# A nanobody against the helix and strand edge of Prp

The site on the ribosomal processing cysteine protease Prp, from a Lachnospiraceae bacterium, posed a mixed chemical problem. A helix carried opposite charges side by side, while a neighboring strand offered backbone hydrogen bonds among small side chains. A binder had to satisfy these polar groups well enough to pay for displacing their water.

Target sequence: MISVKIYKTEDGKINGFQCLGHAGFAESGEDIVCAAVSMLVINTINSLEKFLPDDSFTVTTDEESGLIECVFDKKPSEKAGLLLDSMLLGLKSVEENYHGKYLKLVSK

Starting nanobody: QVQLVESGGGLVQAGGSLRLSCAASGFEVNGYKMAWYRQAPGKEREWVAAIYGDDGERKYADSVKGRFTISRDNAKNTVYLQMNSLKPEDTAVYYCYVRVLQSYWGQGTQVTVSA

Predicted starting complex, target first:
Amino acid sequence: MISVKIYKTEDGKINGFQCLGHAGFAESGEDIVCAAVSMLVINTINSLEKFLPDDSFTVTTDEESGLIECVFDKKPSEKAGLLLDSMLLGLKSVEENYHGKYLKLVSK
Amino acid sequence: QVQLVESGGGLVQAGGSLRLSCAASGFEVNGYKMAWYRQAPGKEREWVAAIYGDDGERKYADSVKGRFTISRDNAKNTVYLQMNSLKPEDTAVYYCYVRVLQSYWGQGTQVTVSA
Repeated sequence: MISVKIYKTEDGKINGFQCLGHAGFAESGEDIVCAAVSMLVINTINSLEKFLPDDSFTVTTDEESGLIECVFDKKPSEKAGLLLDSMLLGLKSVEENYHGKYLKLVSK
Repeated sequence: QVQLVESGGGLVQAGGSLRLSCAASGFEVNGYKMAWYRQAPGKEREWVAAIYGDDGERKYADSVKGRFTISRDNAKNTVYLQMNSLKPEDTAVYYCYVRVLQSYWGQGTQVTVSA
């Protein structure tokens, strides 16, 4: 089970997220979901770093728990918000397609 | 264990130059994006410059283009920020940054530019 928690500022803008957990070993459905979630999250972080260097954030990881946490140092730019919304759109699609079996999105 | 140690800060008159160094350990600087950030008193931390590990591309904030140069020395595992034509508004603590799975920040080095 993978959980993703979305952090929001007082005005409702996404200013970070926490991805936690591991996909189960050797299950075909879990392998596909784990790969999809990993690519969505990693590609979003990489895109922020490459295309939007003005947006400062801190990434924290822990291999044992499967933690990836991204927290912005200041309010994200409009373009960073679009990238984060794009990631969330993909994660919602994965959650819906698998009926929340392998992935749950948790609002703050 | 990833570590970043900044040095080279100090007091300089406007129009002067400084060279900041970021000595890295625990990873190879040529394999990752390395960046400089700065934070002035009462302000949010802002990006200054980056050098990318994949293609060696260099990027700069508009406020420093043409005055600052980021570079790296792979043999010394060190990243530099050459700061020329310094202005009082460049006064800040300068931080070195890398992400190797997770984010790492240096302790910071103070740059003070007097009028």

Numbering runs sequentially along each chain, without an antibody numbering scheme. All structures and binding outcomes were computed, and none was measured.

In the starting model, the binder's CDR1 and CDR2 loops met the target helix around Glu49 and Lys50, and CDR3 ran along the target strand from Thr58 to Thr61. The binder's framework covered nearby loops, with Trp47 against target Pro53 and Asp54. Each variant was made from, and compared with, the parent sequence, meaning the best design up to that point.

## CDR3 and its neighbors between helix and strand

The first variant put lysine in place of the binder's Arg99, which had rested against target Ile45, Glu49 and Val59, hydrogen-bonded to Asn46 and formed a salt bridge with Glu49. Predicted affinity decreased sharply, and the complex could not be modelled with confidence. Lysine kept the charge, so the site probably also needed arginine's flat guanidinium group, which can donate hydrogen bonds in several directions.

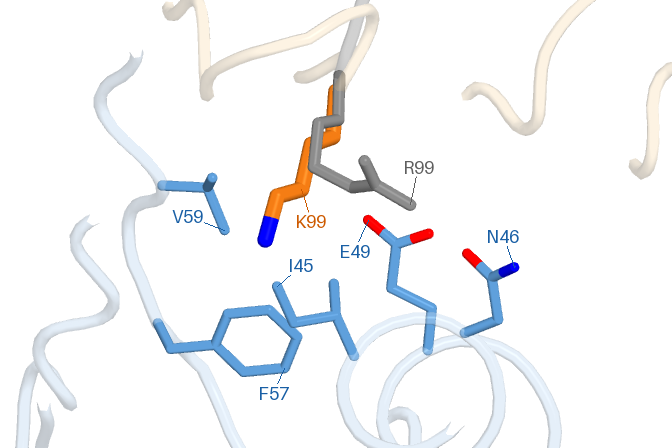
Lysine in place of Arg99, overlaid on the parent pose near target Ile45, Asn46, Glu49 and Val59, with the old side chain gray, the new one orange and target residues blue. The close-ups each come from a single predicted structure, whose polar contacts are dashed; some don't hold up in repeat predictions, and the text doesn't count them.

Next came glycine in place of the binder's Asp54 and tyrosine in place of its Ser103. The aspartate had only grazed target Lys50, whereas the serine lay against target Thr58 and Val59 and paired backbone to backbone with the valine. The calculation strongly disfavored this variant, and no reliable pose emerged. A bulky ring may have crowded the strand pairing, though glycine could also have loosened CDR2.

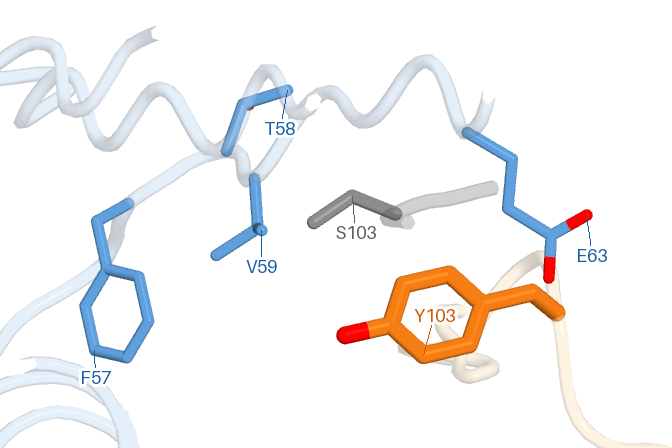
Tyrosine in place of Ser103, overlaid on the parent pose beside target Phe57, Thr58 and Val59.

Another variant combined arginine in place of the binder's Lys33, which had hydrogen-bonded to the backbone of target Glu49, with serine in place of Arg99, that glutamate's salt-bridge partner. It was a far poorer predicted binder, with no trustworthy placement. Serine's short reach was a plausible cause, but the two changes could not be separated here.

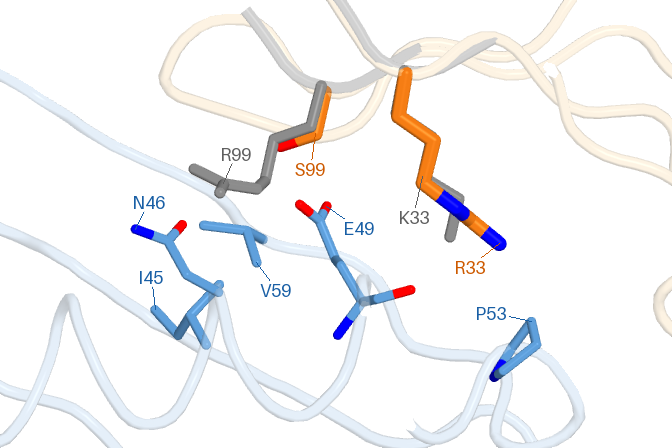
Serine in place of Arg99 and arginine in place of Lys33, overlaid on the parent pose around target Asn46, Glu49 and Pro53.

Glutamate in place of the binder's Tyr97 was paired with aspartate in place of Ser103, its contact with the strand edge. The tyrosine had lightly brushed target Glu49 and Phe57. The result was a large predicted loss, and the binding mode became uncertain. Added negative charge may have been repelled by target Glu49 or been costly to bury beside the strand.

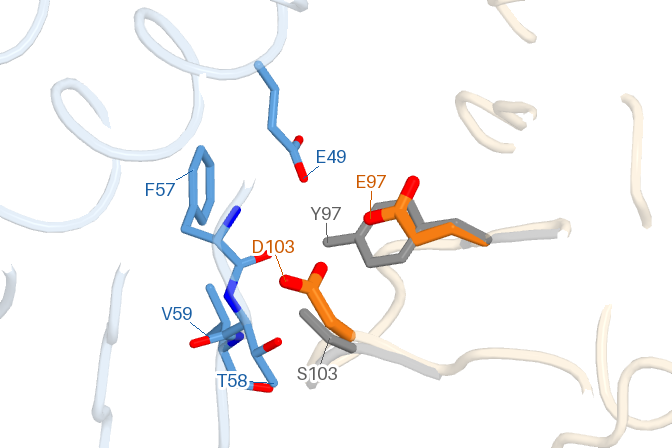
Aspartate in place of Ser103 and glutamate in place of Tyr97, overlaid on the parent pose near target Glu49, Phe57 and Val59.

## Contacts around target Glu49 and Lys50

Glutamine in place of the binder's Asp55 altered a residue that had formed a salt bridge with target Lys50. The variant came out about level in the prediction, and the parent sequence was retained. Glutamine found no lasting partner, and the nanobody adopted a different pose, so the tie said little about that bridge's value in the original arrangement.

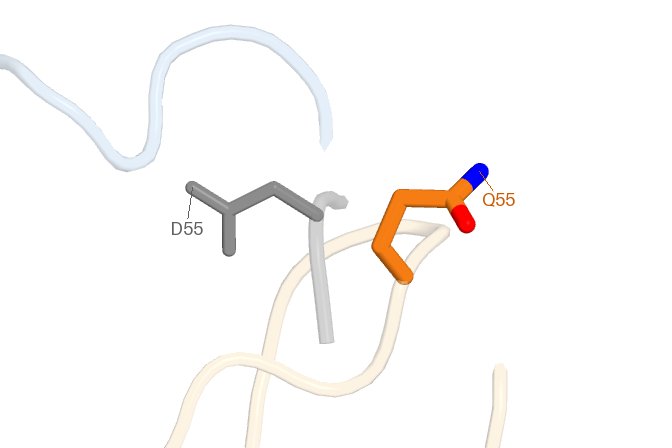
Glutamine in place of Asp55, with the earlier binder overlaid on the new pose and no target residue near enough to show.

Serine in place of the binder's Lys33 came with phenylalanine in place of Tyr97, changing a hydrogen-bond donor to the target Glu49 backbone and a marginal neighbor of Glu49 and Phe57. This variant fell far behind in the prediction and could not be positioned reliably. The shorter side chain and the missing ring hydroxyl may each have left the glutamate with less polar support.

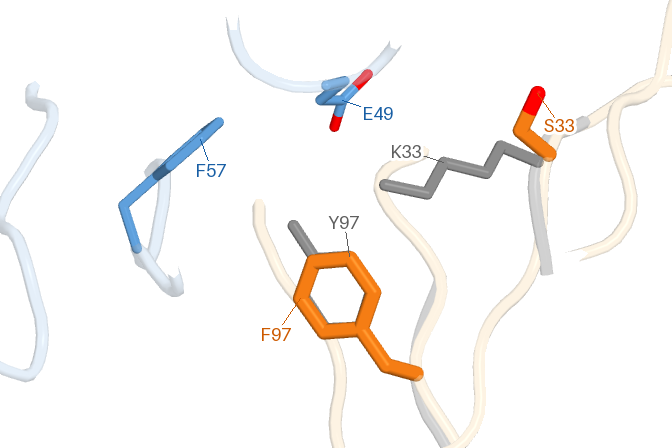
Serine in place of Lys33 and phenylalanine in place of Tyr97, overlaid on the parent pose by target Glu49 and Phe57.

The next variant carried leucine in place of the binder's Lys59, which had hydrogen-bonded to the backbone of target Lys50, and asparagine in place of Ser103, which sat against target Val59. Predicted affinity decreased steeply, leaving no dependable model. Leucine's side chain cannot donate a hydrogen bond, and asparagine may have been too large for the strand edge; either could have been responsible.

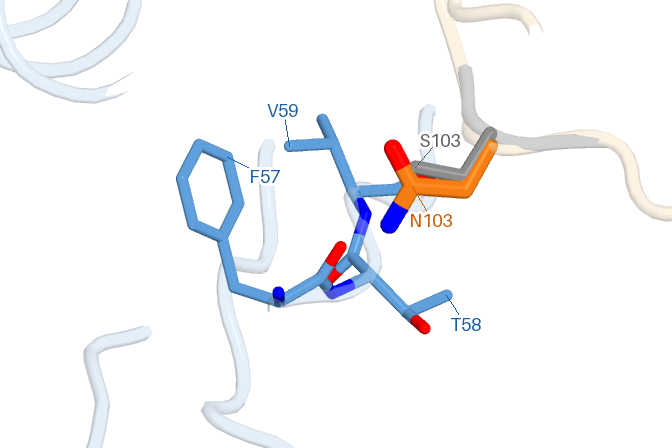
Asparagine in place of Ser103, overlaid on the parent pose beside target Phe57, Thr58 and Val59.

Three binder changes were then combined: asparagine in place of Gly31, arginine in place of Lys33 and lysine in place of Arg58. Only Lys33 had held a steady contact, to the target Glu49 backbone. This was a better predicted binder and became the parent sequence. Arg33 only skimmed target Glu49 and Pro53, the other two stayed off the target, and the binder's Tyr52 lost its hydrogen bond to the target Lys50 backbone. The contacts did not explain the gain.

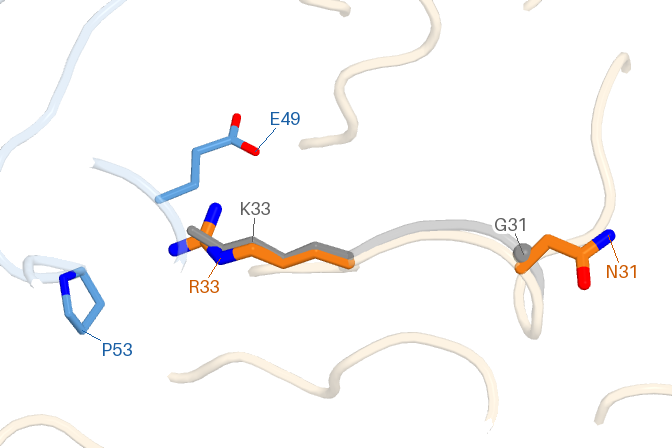
Arginine in place of Lys33 and asparagine in place of Gly31, shown with target Glu49 and Pro53.

## Loop supports and the CDR3 face

Isoleucine in place of the binder's Met34 accompanied alanine in place of its Gly53; neither original residue had consistently touched the target. The pair brought a large predicted loss, and no convincing pose was found. Contacts offered no explanation, although altered core packing or reduced backbone freedom might have reshaped the loops.

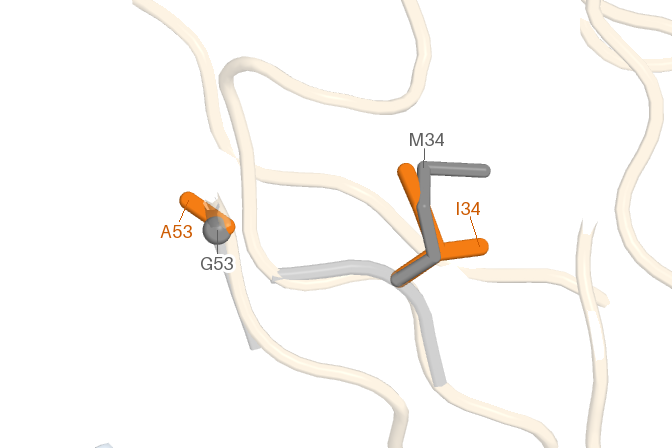
Alanine in place of Gly53 and isoleucine in place of Met34, overlaid on the parent pose with no target residue within drawing range.

Threonine in place of the binder's Arg99 was tried alone, at the position that linked target Ile45, Asn46, Glu49 and Val59. It was heavily disfavored by the calculation, with no well-defined complex. As with lysine and serine, the likely problem was that the side chain could not reproduce arginine's combination of reach, charge and hydrogen bonding.

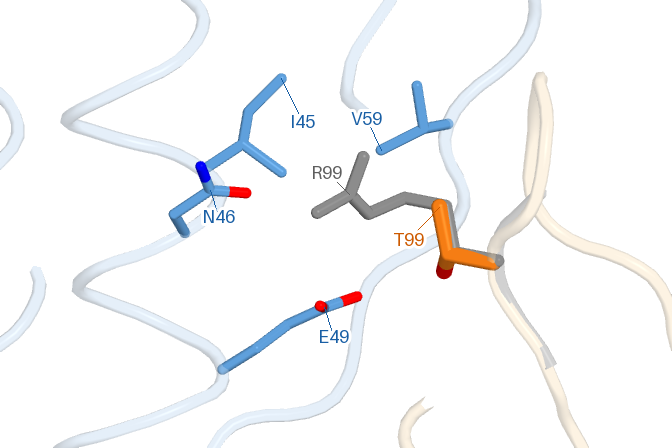
Threonine in place of Arg99, overlaid on the parent pose among target Ile45, Asn46, Glu49 and Val59.

Serine in place of the binder's Asn30 changed a CDR1 residue with no regular target partner. Predicted affinity was essentially unchanged, and the parent sequence stood. Serine also stayed clear of the target, consistent with a position that tolerated either small polar residue.

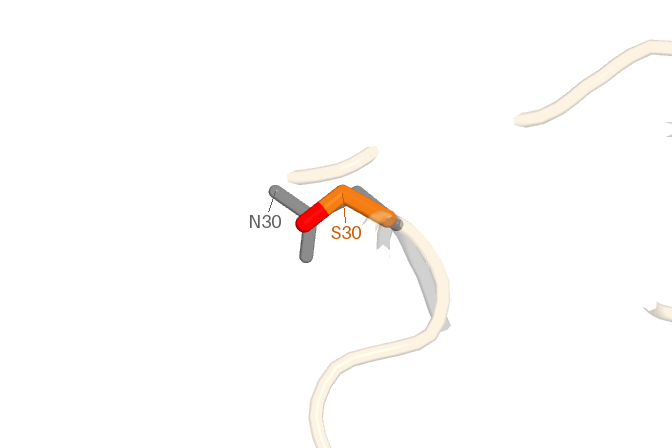
Serine in place of Asn30, with no target residue close enough to appear.

## Position 101 and the helix contacts

Arginine was put in place of the binder's Leu101, which had made only glancing contact with target Val59 and Thr61. Predicted affinity increased, and this variant became the parent sequence. Arg101 formed a salt bridge with target Glu63. The change was made alone, so the gain belonged to it, most likely because a long cationic side chain reached a carboxylate that leucine could not use.

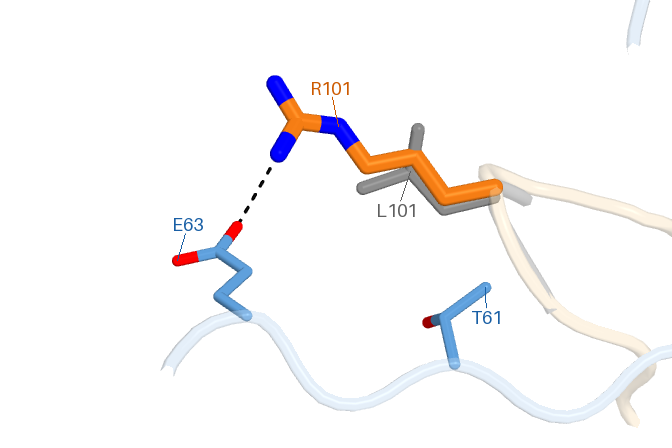
Arginine in place of Leu101, beside target Thr61 and Glu63.

The following variant restored glycine in place of the binder's Asn31, lysine in place of Arg33 and leucine in place of Arg101. Asn31 had no stable contact, Arg33 by then rested on target Glu49, and Arg101 paired with target Glu63. It came out far behind in the prediction. Lys33 lay against Glu49, and it and the binder's Tyr52 regained their hydrogen bonds to the helix backbone, but Leu101 only brushed the strand. The recovered bonds apparently did not make up for what the arginines and asparagine had supplied.

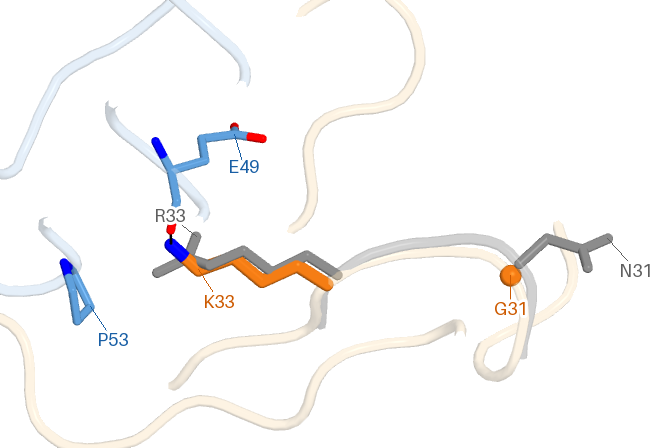
Lysine in place of Arg33 and glycine in place of Asn31, near target Glu49 and Pro53.

Alanine in place of the binder's Arg99 and lysine in place of Arg101 altered the partners of target Glu49 and Glu63, respectively. Predicted affinity decreased greatly, and the pose was left unresolved. Given the earlier results at position 99, alanine could have accounted for this alone, so lysine's suitability at 101 remained unknown.

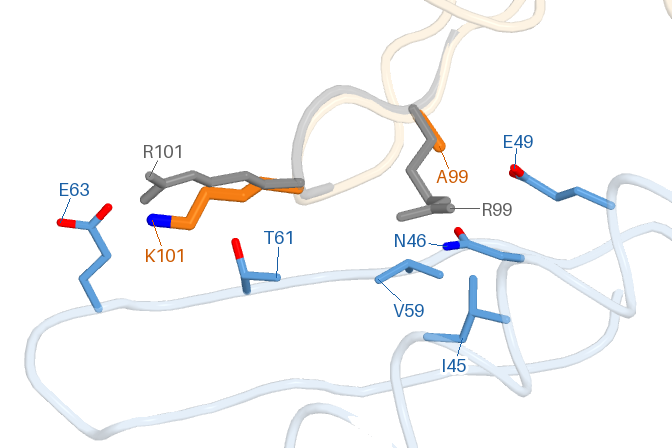
Alanine in place of Arg99 and lysine in place of Arg101, overlaid on the parent pose near target Asn46, Glu49, Thr61 and Glu63.

Leucine in place of the binder's Asn31, which stood off the target, was combined with lysine in place of Arg33 and leucine in place of Arg101, the contacts to target Glu49 and Glu63. This was a much poorer predicted binder, with no credible placement. Leu101 could not form the Glu63 salt bridge, a likely contributor, and the effect of Leu31 was not separable.

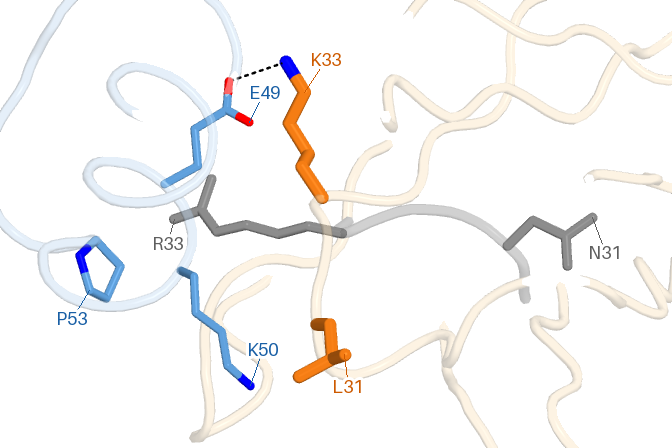
Lysine in place of Arg33 and leucine in place of Asn31, shown with target Glu49, Lys50 and Pro53.

A further variant kept Asn31 and carried only lysine in place of the binder's Arg33, which lay on target Glu49, and leucine in place of Arg101, the partner of target Glu63. The calculation disfavored it. Lys33 still touched Glu49, but the pose shifted, leaving Leu101 in faint contact with target Met39 and Ile42. The arginines may have helped fix the nanobody's orientation.

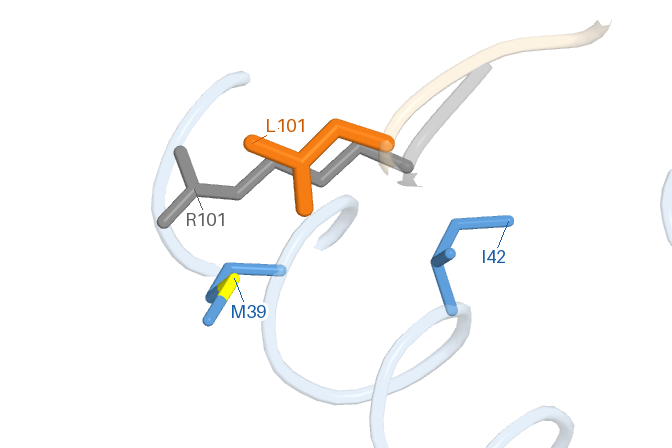
Leucine in place of Arg101, with the earlier binder overlaid on the new pose near target Met39 and Ile42.

## The binder surface facing target Glu49

Valine in place of the binder's Met34 was paired with serine in place of Tyr97. The methionine had no steady target contact, while the tyrosine, in this parent sequence, hydrogen-bonded to target Glu49. The variant came out ahead in the prediction and became the parent sequence. Neither new residue kept up a target contact, so the interface offered no direct explanation. Smaller side chains might have let the loops settle differently, but neither change could be credited alone.

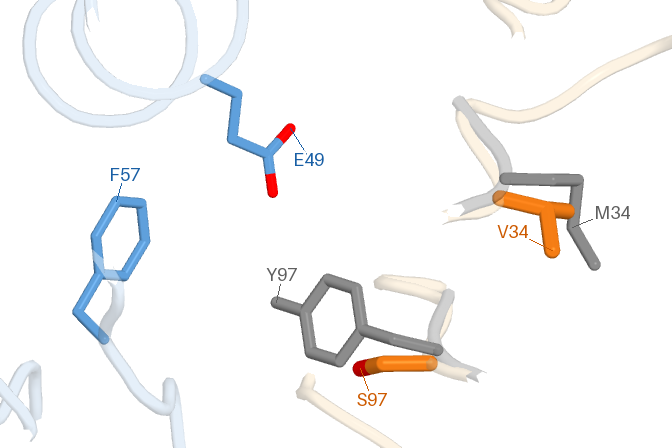
Serine in place of Tyr97 and valine in place of Met34, shown with target Glu49 and Phe57.

On this background, lysine in place of the binder's Arg33 and leucine in place of Arg101 again changed the residues meeting target Glu49 and Glu63. A large predicted loss followed. In an altered pose, Lys33 lay against Glu49 and formed a salt bridge with it, while Leu101 settled on target Met39. These contacts seemed an inadequate exchange for the Glu63 bridge and the parent's orientation.

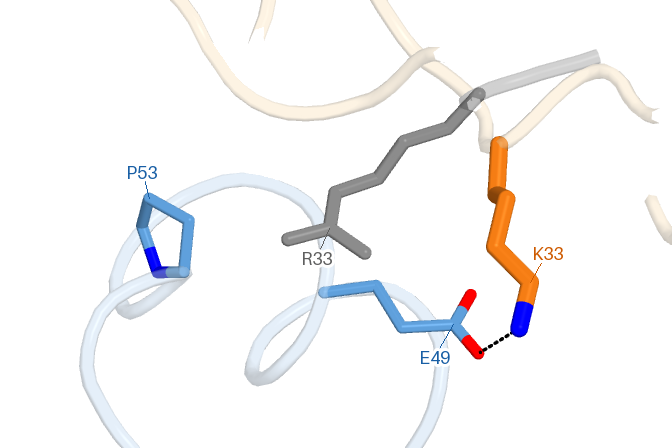
Lysine in place of Arg33, near target Glu49 and Pro53.

## The complete interface

The best design carried Asn31, Arg33, Val34, Lys58, Ser97 and Arg101. It was a far better predicted binder than the starting nanobody, although its modelled interface was only moderately confident.

Best design: QVQLVESGGGLVQAGGSLRLSCAASGFEVNNYRVAWYRQAPGKEREWVAAIYGDDGEKKYADSVKGRFTISRDNAKNTVYLQMNSLKPEDTAVYYCSVRVRQSYWGQGTQVTVSA

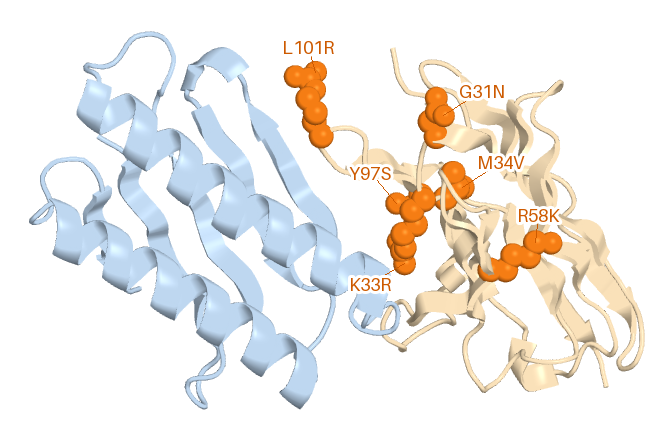
The final complex, with the target pale blue, the binder pale orange and side chains that differ from the start as orange spheres.

The predictions favored arginine at two CDR3 positions, each isolated by single changes. The binder's Arg99 joined the target helix to the strand and paired with Glu49, and even lysine was a poor substitute. Arg101 reached target Glu63. Arg33, resting on target Glu49, and the smaller Val34 and Ser97 were favored only in combinations.

Along the target strand, the models favored a small residue at binder position 103, where serine paired with Val59, flanked by Gln102 bonding to Thr61 and Trp105 to Thr58. Around target Lys50, the best model retained the binder's acidic Asp55 and Glu57, the ring of Tyr52 and a backbone hydrogen bond from Lys59, though none was shown to be individually necessary. The binder's framework residues Tyr37, Glu44 and Trp47 covered the target loops and were never varied.

The calculations argued most clearly against replacing Arg99 or returning position 101 to leucine. They also cautioned against larger or acidic residues at 103, with the reservation that each came alongside another change.